# Side-chain replacements in an antibody against riboflavin kinase

The target was riboflavin kinase from Methanobacteriales.

Target sequence: MRLNGEVTTGLGKAAFFLSQDFYVENFIANCGFKPFPGTLNVIVDDKYLKEINEVKDNCENIIEPDEGFGAVKYIKAVLNDEINGAIVFPAKTQHTENYLEFIAEAKLRDELNLEDGDTVTIEF

Starting antibody Fv, with heavy (HC) and light (LC) chains each numbered sequentially: VH: QITLKESGPTLVKPTQTLTLTCTFSGFSADSDDEFLSWIRQPPGKALEWLASIGDEYVKNNNPSLKSRLTVTKDTSKNQVVLTMTNMDPVDTATYYCARIDLEGGDSRAFDIWGQGTLVTVSS VL: DIQMTQSPSSLSTSVGDRVTITCRASQDVYGDLAWYQQKPGKAPKLLIYAADKLQSGVASRFSGSGSGTDFTFTISSLQPEDVATYFCQQGLGFTFTFGQGTKLEIK

A model of the two together, with the target as the first chain:
């Protein structure tokens, strides 16, 4: 799936998972990078919501719950055809209707000189 | 209008367990966008972050203290509860409840604070 | 664990003077830095967030700047009501550390 969206302010709850060794170790093992402890947040058009919800509902990429740690769904993705990362869906806050959280090894705002309102492309 | 108020004992003895309650208003207890934290300040010293909670799965403790700290949220009472075991005189401090608005994005700063409660640990 | 080092530890200056306080992080905090004012017996008050953004309701004489590991807090023209302790805070990865503070006094 390929979509365009606008960068927006927000670190959301995914940044918590990125601060915890349990999740960091799982992202290293499953995605091949140590995530920067923050997310790039992207608002997408409502026309994508049905497909996004189908992808999330059928997602088999799950960091399974453990004592004190909730499940997180993730999907490997590419930002702007150049940056490998993942879209994350925390189990508790799956109210991300048109709101996506993207993680990567680098701080993407700095790496790509992004500001709120800038358009990005995500492929997954 | 968002408010935070700390409550609990002002005097505890060494080895006792401290339980502090932060009562909040002005936002929903079920909101996933509020990140409530406990921060303490020993007299004349720097602030020290203790623990934070958004919900059951979104909580974090200061690694240097994590074996002593439990943080929970009671949505029926609009309360966040800190439990700290094995209190010692060095734990004498003013204990604050504070908030970060997670929807602010790049605002990982504490924009709302309670007035604080002084807890003295004395034999 | 990210350590925050403030300088100076105390400062005494005159009304109308420009005040500069620095904060250095032990590693890059990617602009996740806040500045607080604390008066005796009171809770901290947020002045600056995200390194350089002024909190709503805060006077425009307060400002912040910096990036990477080095950050500066400035009061453009010191007022009598600005007597307080000032400190920085980083929040990278939702783990928080605070500077030891700078006590600001008026001569």
């Amino acid at each position: 799936m390929r979509l365009n969206g606008e960068v927006t302010t927000g670190l959301g709850k995914a940044a918590f998972f990125l601060s915890q060794d349990f999740y960091v170790e799982n992202f290293i093992a499953n995605c091949g990078f140590k995530p920067f402890p923050g997310t790039l947040n992207v608002i997408v058009d409502d026309k994508y919501l049905k497909e996004i919800n189908e992808v999330k509902d059928n997602c088999e990429n799950i960091i399974e719950p453990d004592e004190g740690f909730g499940a997180v769904k993730y999907i490997k993705a590419v930002l702007n055809d150049e940056i490998n990362g993942a879209i994350v869906f925390p189990a508790k806050t799956q109210h991300t209707e048109n709101y996506l959280e993207f993680i990567a090894e680098a701080k993407l705002r700095d790496e790509l000189n992004l500001e709120d309102g800038d358009t990005v492309t995500i492929e997954f | 209008q968002i408010t935070l108020k700390e409550s609990g004992p002002t005097l505890v003895k060494p080895t006792q367990t401290l339980t502090l309650t932060c009562t909040f208003s002005g936002f929903s207890a079920d909101s996933d966008d509020e990140f409530l934290s406990w921060i303490r300040q020993p007299p004349g010293k720097a602030l020290e972050w203790l623990a934070s909670i958004g919900d059951e799965y979104v909580k974090n403790n200061n690694p240097s203290l994590k074996s002593r700290l439990t943080v929970t949220k009671d949505t029926s009472k609009n309360q966040v509860v800190l439990t700290m075991t094995n209190m010692d005189p060095v734990d004498t401090a003013t204990y604050y409840c504070a908030r970060i608005d997670l929807e602010g994005g790049d605002s990982r700063a504490f924009d709302i604070w309670g007035q604080g409660t002084l807890v003295t640990v004395s034999s | 664990d990210i350590q925050m080092t403030q300088s100076p530890s105390s400062l005494s200056t005159s009304v109308g003077d420009r005040v500069t306080i620095t904060c250095r992080a032990s590693q890059d905090v990617y602009g996740d830095l806040a500045w607080y004012q604390q008066k005796p017996g009171k809770a901290p008050k947020l002045l600056i967030y995200a390194a350089d953004k002024l909190q709503s309701g805060v006077a425009s004489r307060f400002s912040g700047s910096g990036s990477g590991t080095d950050f500066t807090f400035t009061i453009s023209s010191l007022q009598p009501e600005d007597v307080a302790t000032y400190f920085c805070q980083q929040g990278l990865g939702f783990t928080f550390t605070f500077g030891q503070g700078t006590k600001l006094e008026i001569k």

Every structure and outcome here came from a computer prediction, and none was measured at the bench.

## Mutant 1

HC Asp32→Phe with HC Tyr57→Trp left predicted binding about level with the starting design, which remained the template. In CDR-H1, Phe32 traded a salt bridge to target Lys13 for packing against that lysine and Gly12. In CDR-H2, Tyr57 had rested on target Gly70, whereas tryptophan found no lasting partner.

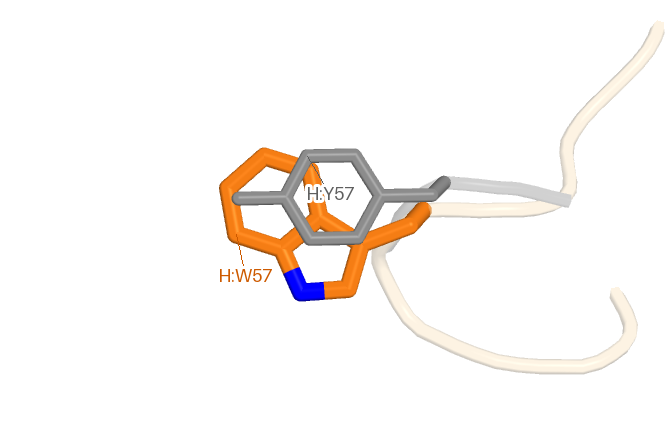
HC Tyr57→Trp, with the old binder overlaid on the new pose; close-ups show old side chains gray, new ones orange and target residues blue, though none is near enough here. In every panel, a dashed line is a polar contact in that particular model; some don't hold up in repeat predictions, and the text doesn't count them.

## Mutant 2

HC Gly105→Pro with LC Gly93→Ser was favored by the calculation and became the template. Neither new residue gripped the target: Pro105 lost glycine's faint touch on target Thr9, and Ser93 only grazed target Ser19 and Pro37, giving up a backbone hydrogen bond to Ser19.

However, the antibody shifted. HC Leu102 settled against target Lys13 and HC Arg108 hydrogen-bonded to the backbone of target Pro37, while HC Asp55 lost its salt bridge to Lys13. Replacing flexible glycines may have reshaped CDR-H3 and CDR-L3, though neither replacement could be credited alone.

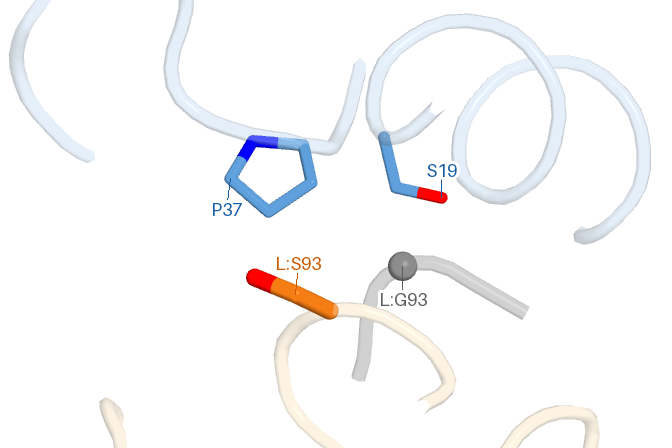
LC Gly93→Ser with target Ser19 and Pro37.

## Mutant 3

HC Gly54→Leu was predicted to boost binding and was carried forward. Glycine had made no stable contact from this CDR-H2 position, but leucine reached Phe16 and Phe17 on a target helix. Covering those aromatic rings with a nonpolar side chain probably explained the gain. HC Val58 also picked up target Gly68 and Phe69, and HC Leu102 reached target Gly12, although LC Leu92 left target Pro37.

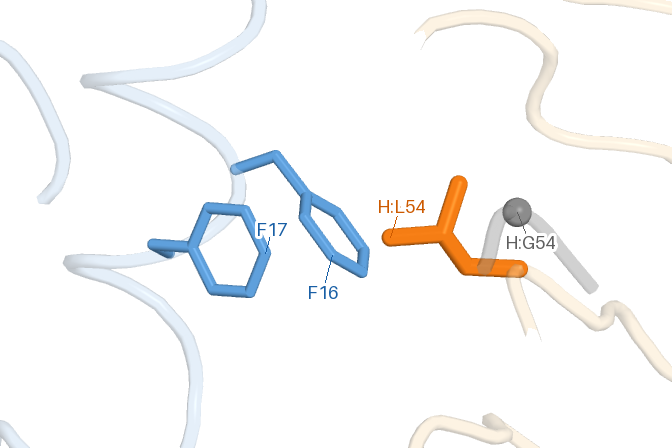
HC Gly54→Leu with target Phe16 and Phe17.

## Mutant 4

The calculation strongly disfavored HC Asp33→Phe with LC Leu92→Asp, so the template stood. Phe33 lay against target Leu11 where aspartate had formed a salt bridge with target Lys13. Leu92 had packed against target Phe36, but aspartate merely brushed that ring and Pro37, nonpolar surfaces ill suited to a charge. The antibody also moved, taking HC Leu54 off target Phe16 and Phe17.

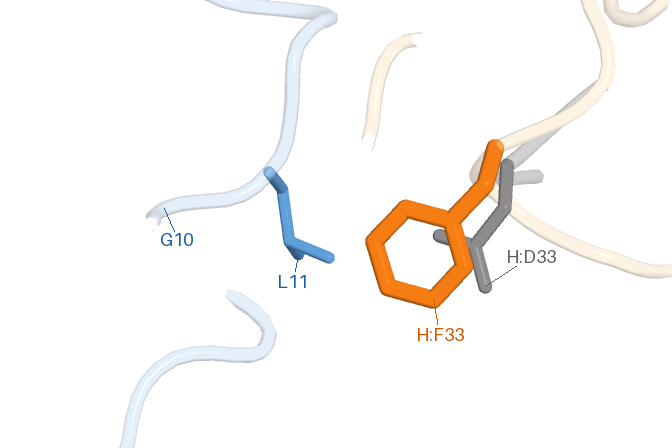
HC Asp33→Phe with target Gly10 and Leu11, the old binder overlaid on the new pose.

## Mutant 5

HC Val58→Trp with HC Asn60→Trp was predicted to diminish binding sharply and was dropped. Trp58 kept valine's target partners Phe16 and Phe69, lost Gly68, and added Phe17 and Gln20. Trp60 leaned on target Phe16 in place of asparagine's hydrogen bond to Gln20. HC Leu54 lost target Phe17 and LC Leu92 lost target Phe36, suggesting that the bulky rings disturbed existing packing.

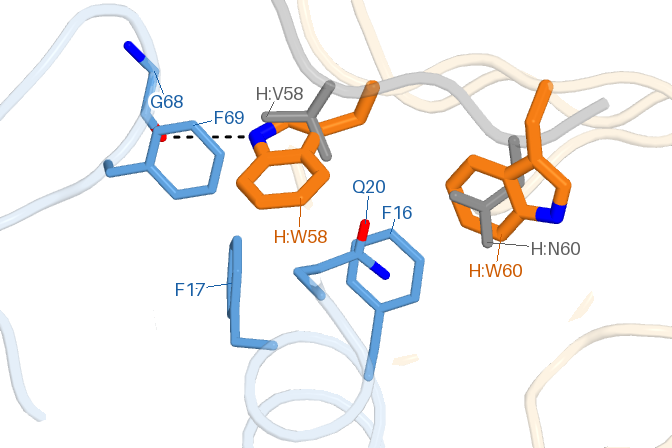
HC Val58→Trp and HC Asn60→Trp with target Phe16, Phe17, Gln20, Gly68 and Phe69.

## Mutant 6

HC Arg108→Ser with LC Phe94→Trp was heavily disfavored by the calculation. In the template, Arg108 bonded to the backbone of target Pro37, and Phe94 covered target Ala15 and Phe16. Serine may have been too short or tryptophan too large, but the mutant could not be placed reliably, leaving its contacts unknown.

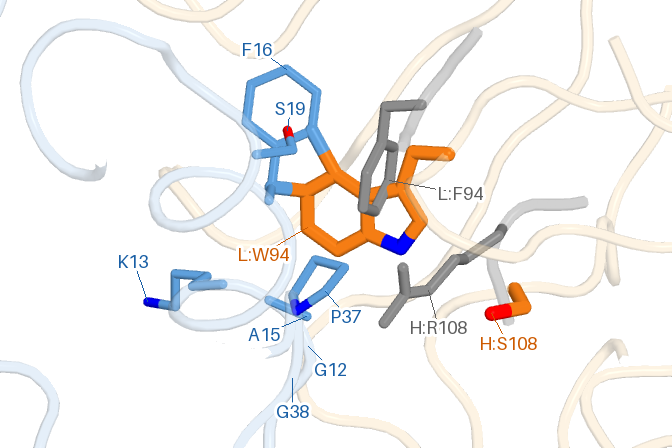
LC Phe94→Trp and HC Arg108→Ser with target residues including Ala15, Phe16 and Pro37.

## Mutant 7

Predicted binding diminished with HC Val58→Thr and HC Asp106→Asn, and neither was kept. Threonine, shaped like valine but more polar, held target Phe16 while losing Gly68 and Phe69. Asp106 had shared a backbone hydrogen bond with target Gly10 and nestled against Leu11, Gly12 and Ala15; asparagine kept none of this. HC Gly104 also lost its backbone bond to target Gly12, so both CDR-H2 and CDR-H3 appeared to loosen.

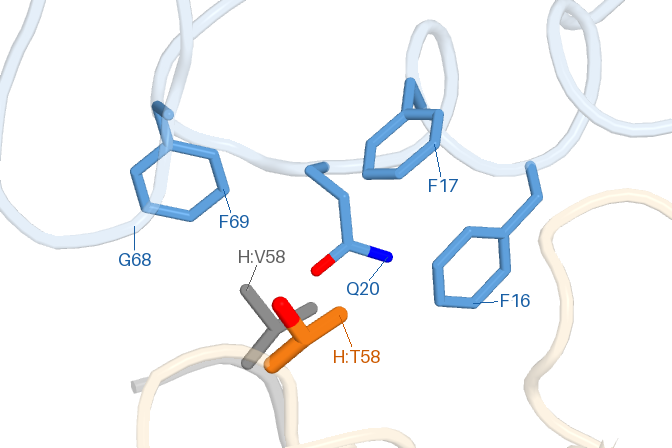
HC Val58→Thr with target Phe16, Phe17, Gln20, Gly68 and Phe69.

## Mutant 8

HC Asn60→Gln with HC Leu102→Phe was disfavored by the calculation. The longer amide preserved the hydrogen bond to target Gln20. Leu102, however, had contacted target Gly12, Lys13 and Phe16, with a backbone hydrogen bond to Lys13, and phenylalanine retained only Gly12. This pointed to poorer seating of CDR-H3, without excluding a cost from glutamine.

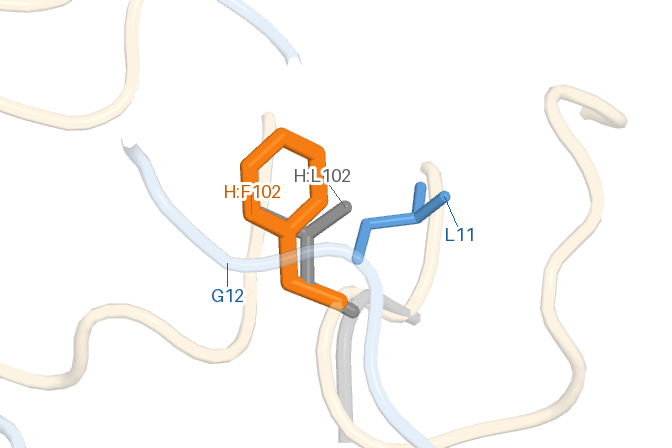
HC Leu102→Phe with target Leu11 and Gly12, the old binder overlaid on the new pose.

## Mutant 9

Together, HC Asn60→Leu and LC Tyr30→Asn were predicted to diminish binding greatly. Leucine's side chain could not reproduce the hydrogen bond to target Gln20, and asparagine lacked the ring of Tyr30, which had packed against target Phe36 and Lys107. Either loss might have mattered, but no trustworthy arrangement of the complex emerged.

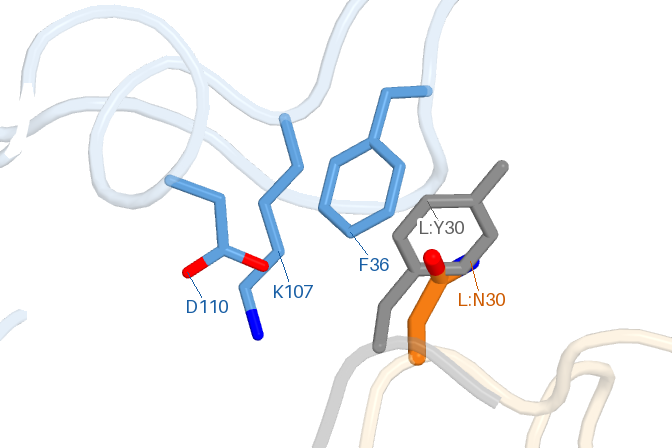
LC Tyr30→Asn with target Phe36, Lys107 and Asp110.

## Mutant 10

The calculation strongly disfavored HC Leu102→Ile with LC Phe94→His. Isoleucine, which branches closer to the main chain, still met target Lys13 and Phe16 but lost Gly12 and the backbone bond to Lys13. His94 kept target Phe16 and exchanged packing on Ala15 for a hydrogen bond to Ser19. That polar gain apparently could not offset the losses, which included the contact between HC Leu54 and target Phe17.

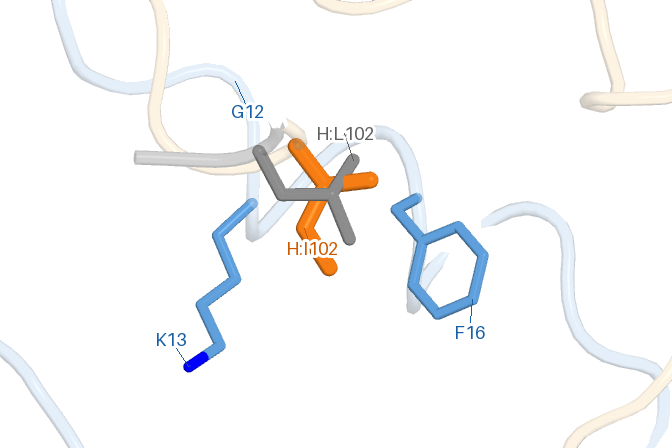
HC Leu102→Ile with target Gly12, Lys13 and Phe16.

## Mutant 11

HC Tyr57→Asp made little difference to predicted binding, and tyrosine stayed in the template. Both residues lay against Glu67 and Gly68 in a target loop. Even losing the ring and placing a negative charge near the glutamate was tolerated, suggesting an undemanding position.

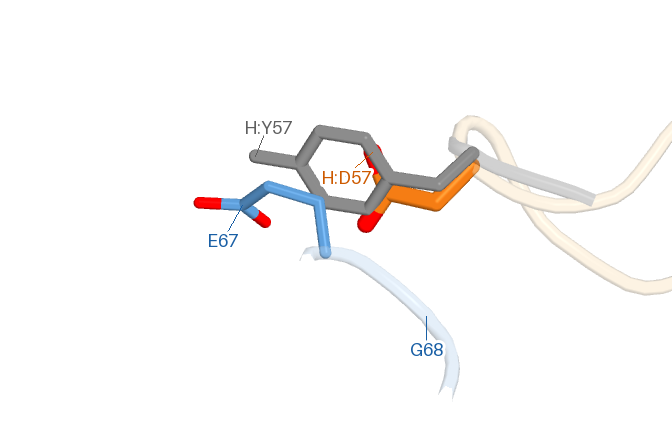
HC Tyr57→Asp with target Glu67 and Gly68.

## Mutant 12

HC Asp32→Trp with LC Phe94→Val was predicted to diminish binding substantially. Tryptophan surrendered the salt bridge to target Lys13 and spread across Lys13, Lys92, Thr93 and Gln94. The smaller LC Val94 reached target Phe16 but no longer Ala15. As the antibody repositioned, HC Leu54 left target Phe16 and Phe17, and the new contacts evidently did not compensate.

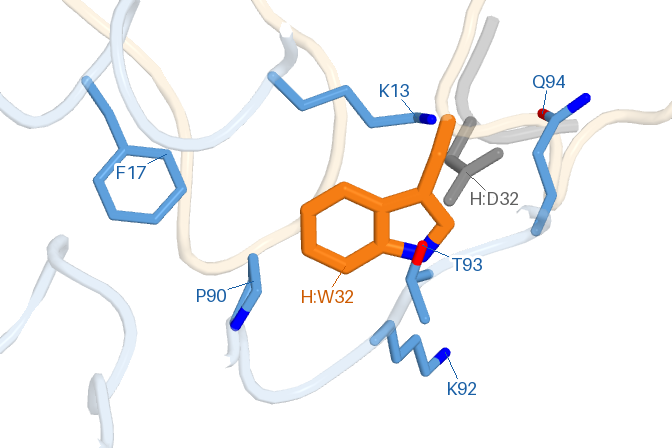
HC Asp32→Trp with target residues including Lys13, Lys92, Thr93 and Gln94, the old binder overlaid on the new pose.

## Mutant 13

The calculation favored LC Gly31→Glu with LC Asp32→Phe, and both entered the template. In CDR-L1, where glycine had lacked a stable partner, Glu31 formed a salt bridge with target Lys107, despite lying near the like-charged target Asp110. LC Asp32 had only skimmed target Phe36, whereas phenylalanine packed against both Phe36 and Lys107.

The pair plausibly suited lysine's two faces, a charged tip and a hydrocarbon stem, although their separate contributions were unresolved. The gain came despite HC Leu102 losing target Gly12 and HC Asp106 losing target Gly10 and Ala15.

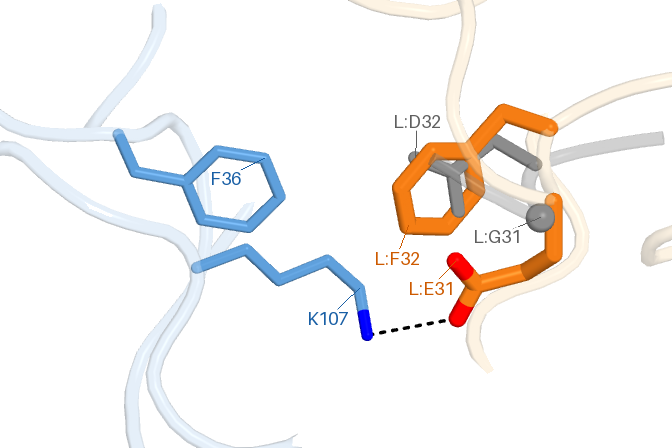
LC Gly31→Glu and LC Asp32→Phe with target Phe36 and Lys107.

## Mutant 14

HC Asp106→Leu with LC Phe94→Met was strongly disfavored by the calculation. Leucine lost aspartate's remaining contact with target Gly12, and flexible methionine retained target Phe16 without Ala15. The pose changed as well, breaking the salt bridge from HC Asp32 to target Lys13 and separating HC Leu54 from target Phe16. The cost may therefore have been spread across the interface.

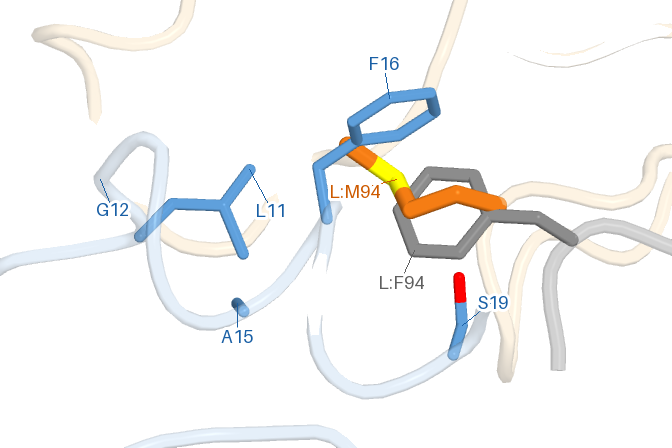
LC Phe94→Met with target Leu11, Gly12, Ala15, Phe16 and Ser19.

## Mutant 15

HC Leu102→Phe with LC Phe94→Leu left predicted binding essentially unchanged, so the template was retained. In a shifted pose, Phe102 packed against target Lys13, Phe16 and Phe17, with a backbone hydrogen bond to target Gln94 instead of Lys13. LC Leu94 kept target Phe16, lost Ala15, and gained packing and a backbone bond with Gln20.

HC Phe35 and HC Val58 also reached target Phe17, and HC Asp55 paired with target Lys92. These gains may have balanced losses at HC Leu54 and HC Tyr57. Phe102 sat quite differently in mutant 8, showing how much a replacement's contacts depended on context.

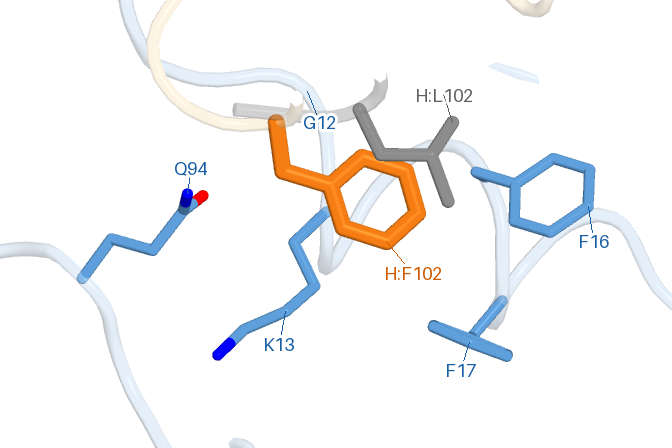
HC Leu102→Phe with target Gly12, Lys13, Phe16, Phe17 and Gln94.

## The resulting design

Mutant 13 was the best overall and was strongly favored over the start by the calculation, with a confidently modelled interface. It carried HC Gly54→Leu, HC Gly105→Pro, LC Gly31→Glu, LC Asp32→Phe and LC Gly93→Ser.

Final sequence: VH: QITLKESGPTLVKPTQTLTLTCTFSGFSADSDDEFLSWIRQPPGKALEWLASILDEYVKNNNPSLKSRLTVTKDTSKNQVVLTMTNMDPVDTATYYCARIDLEGPDSRAFDIWGQGTLVTVSS VL: DIQMTQSPSSLSTSVGDRVTITCRASQDVYEFLAWYQQKPGKAPKLLIYAADKLQSGVASRFSGSGSGTDFTFTISSLQPEDVATYFCQQGLSFTFTFGQGTKLEIK

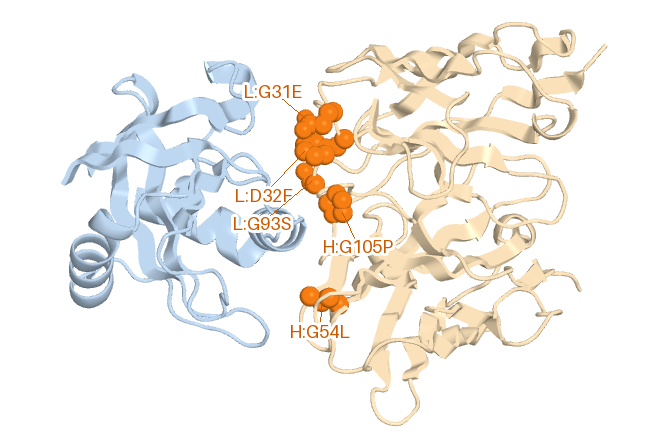
The whole final complex, with the target pale blue, the binder pale orange and side chains that differ from the start as orange spheres.

## What this target wants from a binder

The predictions favored nonpolar cover over target Phe16 and Phe17. HC Leu54, the only replacement shown to help on its own, touched both, while HC Phe35, Val58 and Leu102 and LC Phe94 surrounded Phe16. At target Phe36 and Lys107, they favored aromatic rings beside an acid, supplied by LC Tyr30, Phe32 and Glu31.

The favored design also placed the acidic HC Asp32 and Asp33 at target Lys13, the HC Asn60 amide at target Gln20, and the long hydrogen-bond donor HC Arg108 at the backbone of target Pro37. CDR-H3 bonded backbone to backbone with target Gly12 and Lys13, perhaps helped by the HC Pro105 and LC Ser93 pair. HC position 57 tolerated varied side chains.

The predictions argued against paired tryptophans at HC 58 and 60 and, less certainly, against polar replacements at HC 58, LC 30 and LC 92, all tested only in double mutants. Phenylalanine was the safest choice at LC 94, where only leucine, alongside HC Phe102, held level. Above all, new contacts were seldom favored when they came at the expense of packing on the target's exposed phenylalanines.